# Reading a minibinder's interface with ferrous iron transport protein A

The target is ferrous iron transport protein A from Comamonadaceae, a small protein associated with bacterial iron uptake. Its site combines an exposed strand edge, the neighboring sheet surface and a flanking helix.

Target sequence: MTLDQWPSHVPARVRELARPSSQDLRDLVLRLTEIGFVPGEVVHIMATGLLGREPLAVRLGHTTFALRQREAQLVDVEALDAGVAGPGREWP

Starting binder, 85 residues: GENANSPFIISIKFPEDGTIIATLEDPDGNKIKLSQPVKSFDKLEEEGSKVIDKKKKSAKSEEERELYEDAEEIFKELLEILKNQ

Structure prediction before any mutation:
């Protein structure tokens, strides 16, 4: 599920960024990665824009970003308690 | 296809010393501080609006001016969101 469709006040973990289909999208994905939207990072939408939910106030660590839907739709996220399969492959 | 550069990205940091710092990242990745560190959203809005106004007045094209107008709108909306938290 993309970050732009994620409910407010529900923490999420970045799973991956979109596979870019153009140079402009490649540049935008790189910018998002550089400011901290990387796999494993915890984020949450603090508040809401009305129509289209823009801007999304997205908290990442001590920083809150104003993202538009165009940016947020490039960030795939999952629930914090979805669990990450550990590298430990075996538990009795 | 999109515009030649990514749109502005606006962020607000909350350092541990209790100050607030706002940054505007332009399409070329340059970061512009919108103020000195301040302790209130009202001061942040006042100082940040002045910086953005200077950028609008220095814009070399109508397209550049409109980008800063959009950035100012987003900045004010972000501040309103955070004031209500």
């Amino acid at each position: 599920m993309t970050l732009d469709q994620w409910p407010s006040h529900v923490p999420a973990r970045v799973r991956e960024l979109a596979r870019p289909s153009s140079q402009d999208l490649r540049d935008l994905v790189l910018r998002l990665t550089e400011i901290g939207f990387v796999p494993g990072e915890v984020v949450h939408i603090m508040a809401t824009g009305l129509l289209g939910r823009e801007p999304l106030a997205v908290r990442l660590g001590h920083t809150t970003f104003a993202l538009r839907q165009r940016e947020a739709q490039l960030v795939d996220v999952e629930a914090l308690d979805a669990g990450v399969a550990g590298p430990g492959r075996e538990w009795p | 296809g999109e515009n030649a550069n990514s749109p502005f990205i606006i962020s607000i940091k909350f350092p541990e010393d209790g100050t607030i710092i706002a940054t505007l990242e332009d399409p070329d990745g340059n970061k512009i501080k919108l103020s000195q560190p301040v302790k209130s959203f009202d001061k942040l809005e006042e100082e940040g609006s002045k910086v953005i106004d200077k950028k609008k007045k220095s814009a070399k094209s109508e397209e550049e001016r409109e980008l800063y107008e959009d950035a100012e709108e987003i900045f004010k909306e972000l501040l309103e969101i955070l004031k209500n938290q």

The binder's first strand pairs with the target strand running from Thr64 to Ala66. Its second strand meets target Arg31, and its second helix lies across target Met46, Ala47, Pro55 and Ala57.

Every verdict on binding comes from a computed assessment of a predicted structure, and neither is measured. Each mutant carries changes to the binder and is compared with the reference, the highest-ranked design up to that point.

## The first strand and its surroundings

What happens with E2D and S11L? Binder Glu2 has no lasting contact, while Ser11 rests against target Phe65. The mutant ranks lower. Leu11 reaches target Thr63 as well as Phe65, and Asp2 stays free. Touching more is evidently not enough, and leucine may crowd the paired strands.

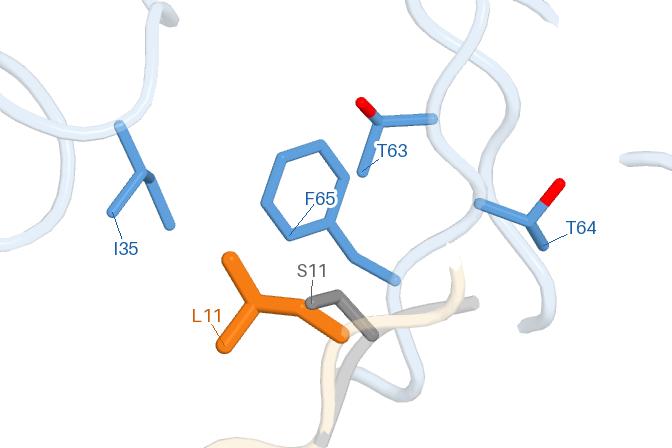
S11L beside target Thr63 and Phe65, with the old side chain gray, the new one orange and target residues blue. Each close-up shows one of several predicted models, with close polar atoms joined by dashes; some don't hold up in repeat predictions, and the text doesn't count them.

How about A4R with F14Y? Binder Ala4 grazes target Asp24, and Phe14 makes a backbone hydrogen bond with target His62. Predicted binding is essentially unchanged. Tyr14 keeps that bond and adds contact with target Arg59, while Arg4 only brushes target Arg68. A backbone bond can plausibly accommodate either ring.

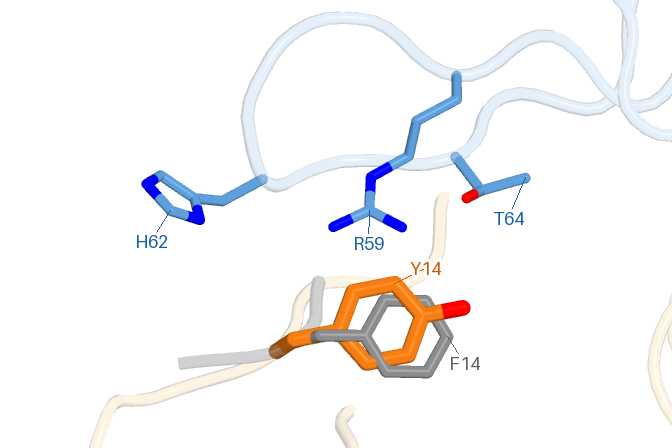
F14Y near target Arg59, His62 and Thr64.

Binder Pro7 and Asp26 both hydrogen-bond to target Arg31 through their backbones, and Glu77 touches target Pro55. What do P7I, D26E and E77N do? The ranking hardly moves. All three contacts survive, and Ile7 adds target Leu28 and Glu71, but binder Phe14 loses its bond to target His62. Gains and losses may cancel.

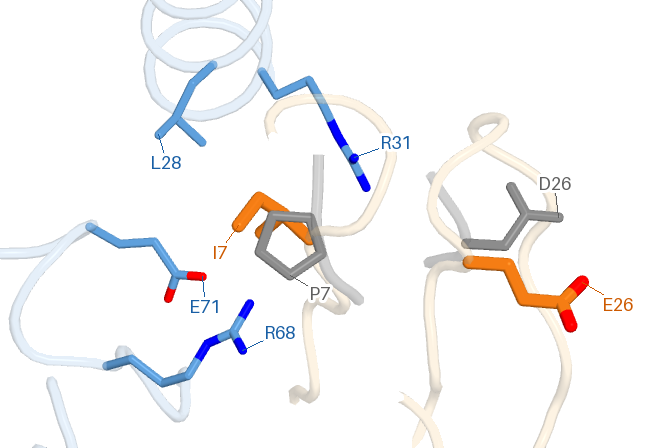
P7I and D26E with target Leu28, Arg31, Arg68 and Glu71.

Binder Ser11 lies against target Phe65, and Ile12 pairs its backbone with target Thr64. What follows from S11R and I12V? Predicted affinity is far lower, and the binder cannot be placed reliably. Long, charged arginine may fit poorly beside the phenyl ring, though this mutant cannot separate the two changes.

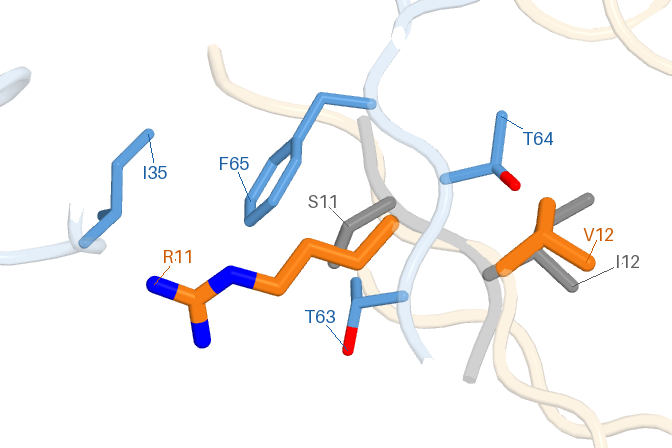
S11R and I12V near target Ile35, Thr63, Thr64 and Phe65.

And G1S, I12V and F14L? Binder Gly1 is free of the target, while Ile12 and Phe14 form backbone bonds with target Thr64 and His62. This mutant is a better predicted binder, and all three changes enter the reference. Both bonds persist, Ser1 stays free, and binder Leu82 now reaches target Thr64. Smaller side chains may let the helix settle closer. The result also points to Arg11 as the previous mutant's problem.

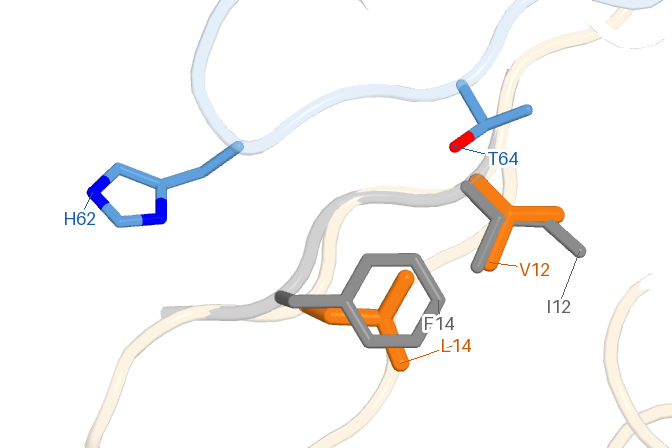
I12V and F14L beside target His62 and Thr64.

## The second strand and the second helix

Binder Glu25 holds target Arg31 by a salt bridge and a backbone bond, Lys13 skims target His62 and Thr63, and Ser1 is unengaged. How do S1Q, K13L and E25K fare? Predicted binding is reduced. Leu13 settles against His62, but Lys25 only grazes target Arg31 and Ile35, and binder Asp26 loses its bond to Arg31. Putting a positive charge opposite arginine is the likeliest cause.

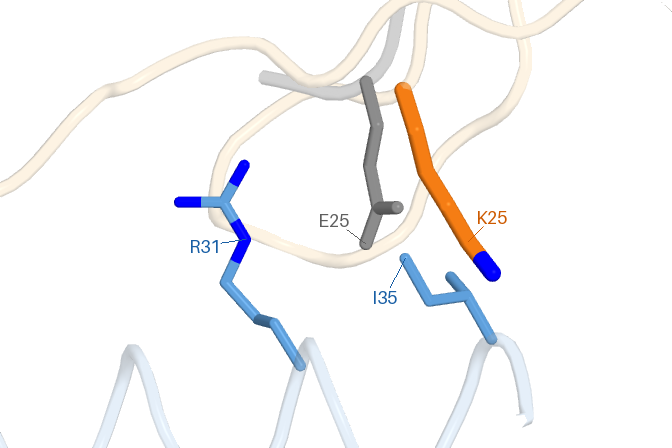
E25K opposite target Arg31 and Ile35.

Near the helix's end, binder Ile81 covers target Ala47 and Ala57, and Gln85 meets target Met46. What of I81E and Q85W? The mutant ranks far lower, with no dependable bound arrangement. A carboxylate against two alanines would shed water without gaining a partner, although the bulky tryptophan could also contribute.

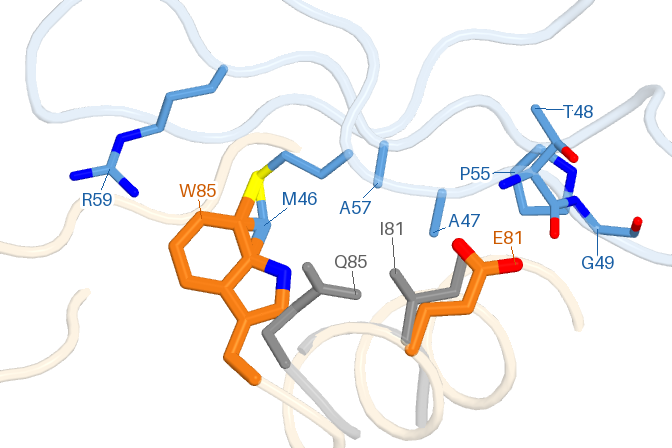
I81E and Q85W near target Met46, Ala47 and Ala57.

Binder Leu14 has the backbone bond to target His62, Leu78 touches target Ala57 and Ala66, and Leu82 touches target Met46 and Thr64. Where do L14F, L78F and L82V lead? Predicted affinity stays about level, so the reference stands. Phe78 extends onto target Thr64 and Phe65, but Val82 loses Met46 and Phe14 loses the backbone bond. These losses may mask a benefit from the ring.

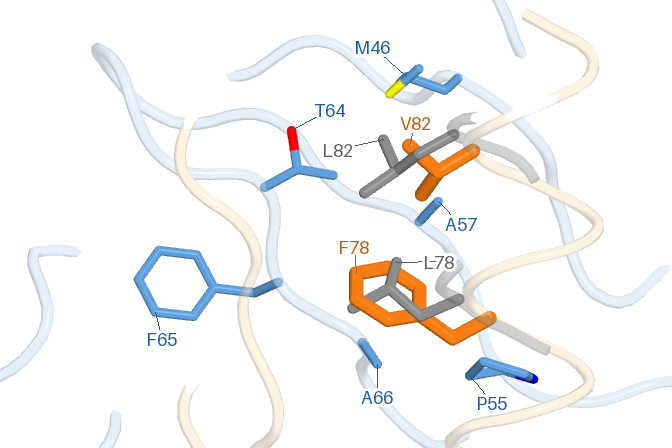
L78F and L82V over target Met46, Ala57, Thr64, Phe65 and Ala66.

What should we expect from I10L, E16G and L78W? Binder Ile10 pairs with target Ala66, Glu16 leans on target His62, and Leu78 covers target Ala57 and Ala66. The result is a much poorer predicted binder whose position is uncertain. Tryptophan may be too large here, and leucine favors strands less than isoleucine does, but neither explanation is isolated.

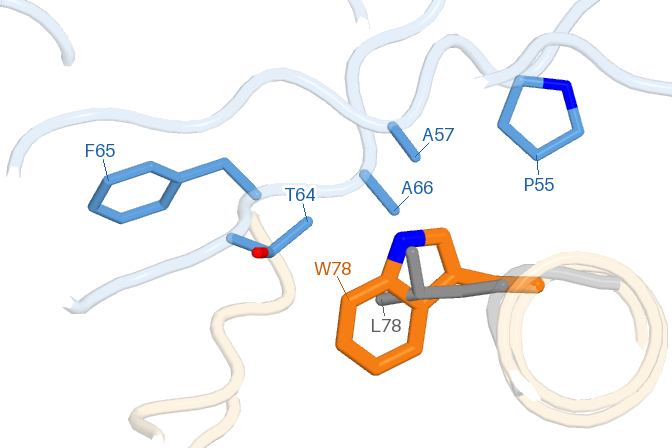
L78W near target Pro55, Ala57, Phe65 and Ala66.

Binder Asp70 has no regular partner, Glu77 touches target Pro55, and Leu78 sits on target Ala57 and Ala66. How do D70E, E77W and L78F compare? Predicted binding is improved, and the reference takes all three. The longer Glu70 forms a salt bridge with target Arg68. Trp77 spreads over target Ala47, Thr48, Gly49, Pro55, Leu56 and Ala57, and Phe78 again adds Thr64 and Phe65. Flat rings plausibly suit this surface of mostly small residues, though the three changes share the credit.

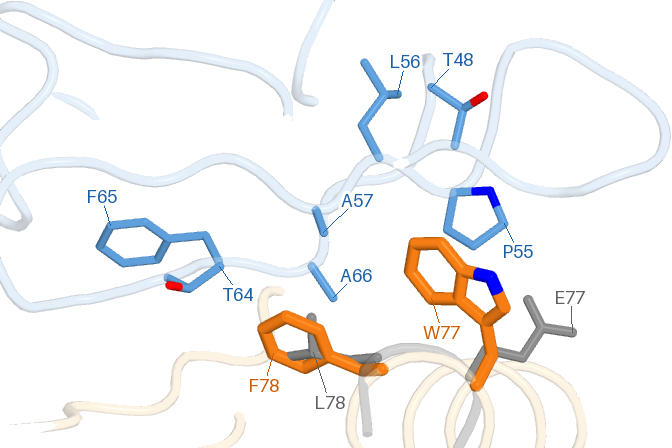
E77W and L78F against target Thr48, Pro55, Ala57, Phe65 and Ala66.

## Where the strands and helix meet the target sheet

Binder Val12 pairs with target Thr64, Glu25 bridges to target Arg31, and Ile81 contacts target Ala47. What comes of V12N, E25P and I81Q? Predicted affinity is much lower. Gln81 still touches Ala47, but Asn12 loses its backbone pairing, Pro25 loses the target altogether, and binder Asp26 and Pro27 release Arg31. Asparagine and proline both suit strands poorly, so two anchors may be weakened at once.

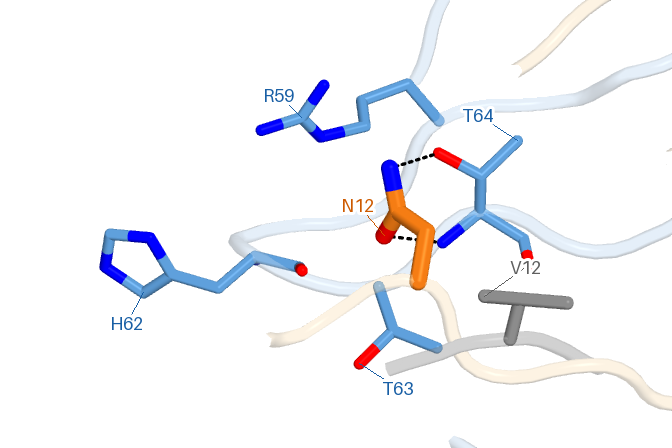
V12N near target His62, Thr63 and Thr64.

What about F8R, K13R and F78Y? Binder Phe8 lies against target Arg68 and bonds to Glu71 through its backbone, Lys13 brushes target His62 and Thr63, and Phe78 covers target Ala57 and Thr64 through Ala66. Predicted binding is sharply reduced, and no trustworthy complex emerges. Arg8 might repel target Arg68, and the hydroxyl of Tyr78 might be costly to bury.

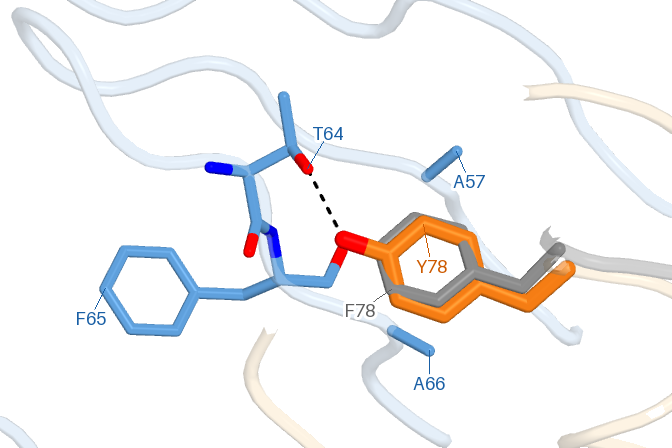
F78Y beside target Ala57, Thr64, Phe65 and Ala66.

Binder Glu2 now hydrogen-bonds to target Ser21, Glu70 bridges to target Arg68, and Ile74 touches target Pro55 and Arg68. Do E2R, E70Q and I74M shift the ranking? It stays about the same, and the reference is retained. Arg2 loses its contact, Gln70 hydrogen-bonds to Arg68, and Met74 adds target Ala66. The salt bridge seems replaceable by a neutral bond, unless methionine compensates.

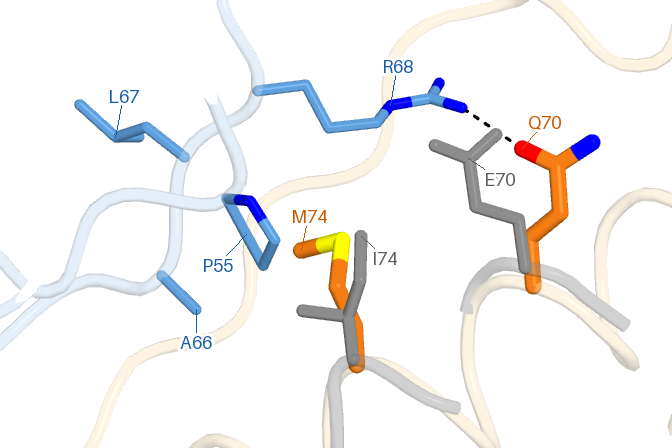
I74M and E70Q near target Pro55, Ala66 and Arg68.

Binder Pro7 touches target Leu28 and Glu71, Ser11 meets target Phe65, and Phe78 lies over the target sheet. How do P7V, S11V and F78Y perform? This mutant ranks far lower. Tyr78 keeps the ring's contacts and hydrogen-bonds to target Thr64 and the Phe65 backbone, and Val11 bonds to Thr64. However, Val7 merely grazes target Arg68, and binder Leu14 loses its bond to target His62. The hydroxyl may disturb the strand pairing, though either valine could share the blame.

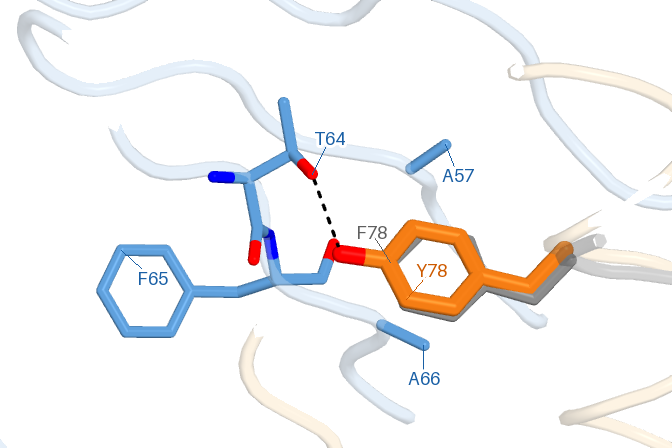
F78Y with target Ala57, Thr64, Phe65 and Ala66.

## The target helix and the strand edge

Binder Ile9 nestles against target Ile35 and Leu67, Val12 pairs with target Thr64, and Glu25 bridges to target Arg31. What is the effect of I9Q, V12I and E25T? The mutant is a far poorer predicted binder. Ile12 keeps the pairing, but Gln9 trades its nonpolar contacts for a hydrogen bond to target Glu71, and Thr25 has no lasting partner. One polar bond probably cannot replace both hydrophobic contact and a salt bridge.

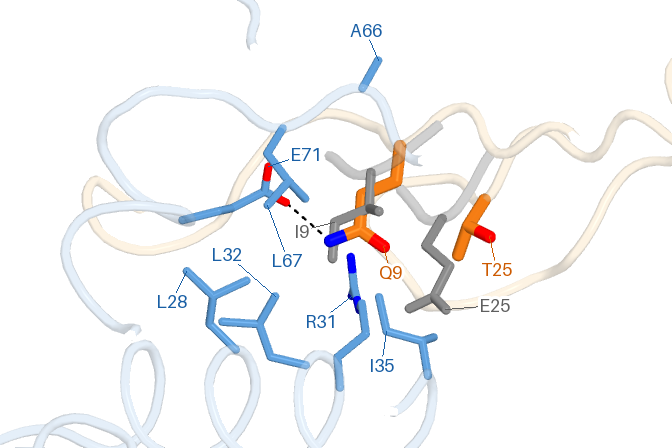
I9Q and E25T near target Arg31, Ile35, Leu67 and Glu71.

And I10Q, I74L and F78E? Binder Ile10 pairs with target Ala66, Ile74 meets target Pro55 and Arg68, and Phe78 covers target Ala57 and the strand edge. Predicted affinity is far lower, leaving the binding geometry unresolved. Burying glutamate in place of a phenyl ring is a likely cost, and Gln10 may also weaken the strand.

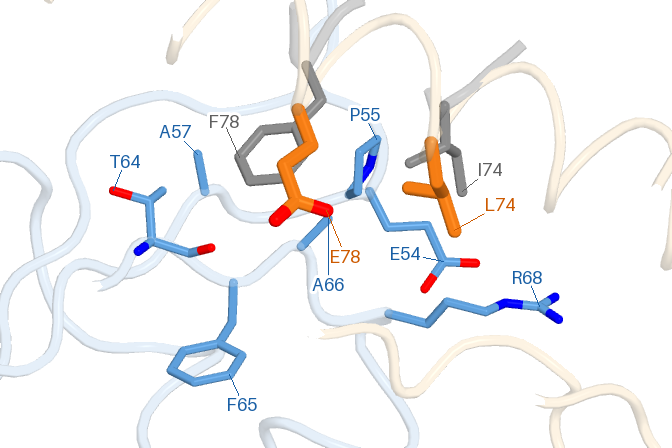
F78E and I74L near target Pro55, Ala57, Phe65, Ala66 and Arg68.

Binder Pro7 rests on target Leu28 and Glu71, and Leu14 makes its backbone bond with target His62. What do P7S and L14Y bring? The mutant ranks higher and becomes the reference. Ser7 keeps both contacts, Tyr14 only skims target His62 and Thr64, and binder Val12 gains another bond to Thr64. Serine may let the loop relax, but the contacts do not clearly explain the gain.

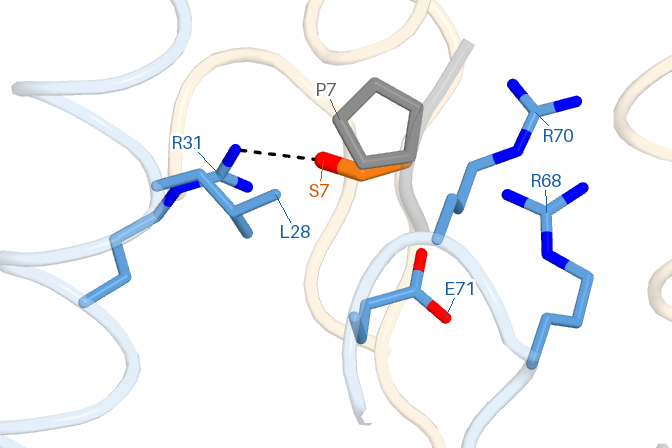
P7S near target Leu28, Arg31 and Glu71.

## What the target asks of a binder

That last mutant is the best overall, ranking far above the start with a confidently predicted interface. It carries G1S, P7S, I12V, F14Y, D70E, E77W and L78F.

Final binder: SENANSSFIISVKYPEDGTIIATLEDPDGNKIKLSQPVKSFDKLEEEGSKVIDKKKKSAKSEEERELYEEAEEIFKWFLEILKNQ

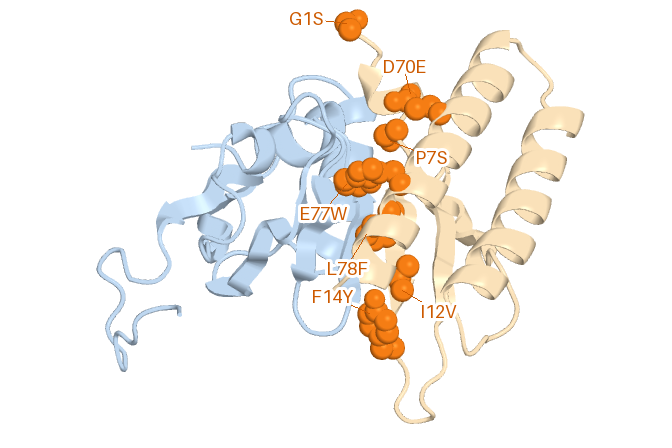
The final complex, with the target pale blue, the binder pale orange and side chains that differ from the start as orange spheres.

The predictions favor a binder strand paired with target Ala66 and Thr64, using beta-branched residues such as Ile10 and Val12, with a small serine between them. Alongside, hydrophobic binder Ile9 covers target Ile35 and Leu67, and acidic Glu25 faces target Arg31.

On the binder's helix, they favor Trp77 over the target patch around Pro55, Phe78 over target Ala57 and the strand edge, and nonpolar residues at 74, 81 and 82. Glutamate or glutamine at 70 can engage target Arg68. Binder loop positions 7 and 14 accept more variety.

The changes to avoid appear only in mutants with lower predicted affinity: larger residues at binder position 11, loss of the acid at 25, polar residues at 9, 10, 12 or 81, and tyrosine, tryptophan or glutamate at 78. Because every mutant combines changes, these preferences remain inferences.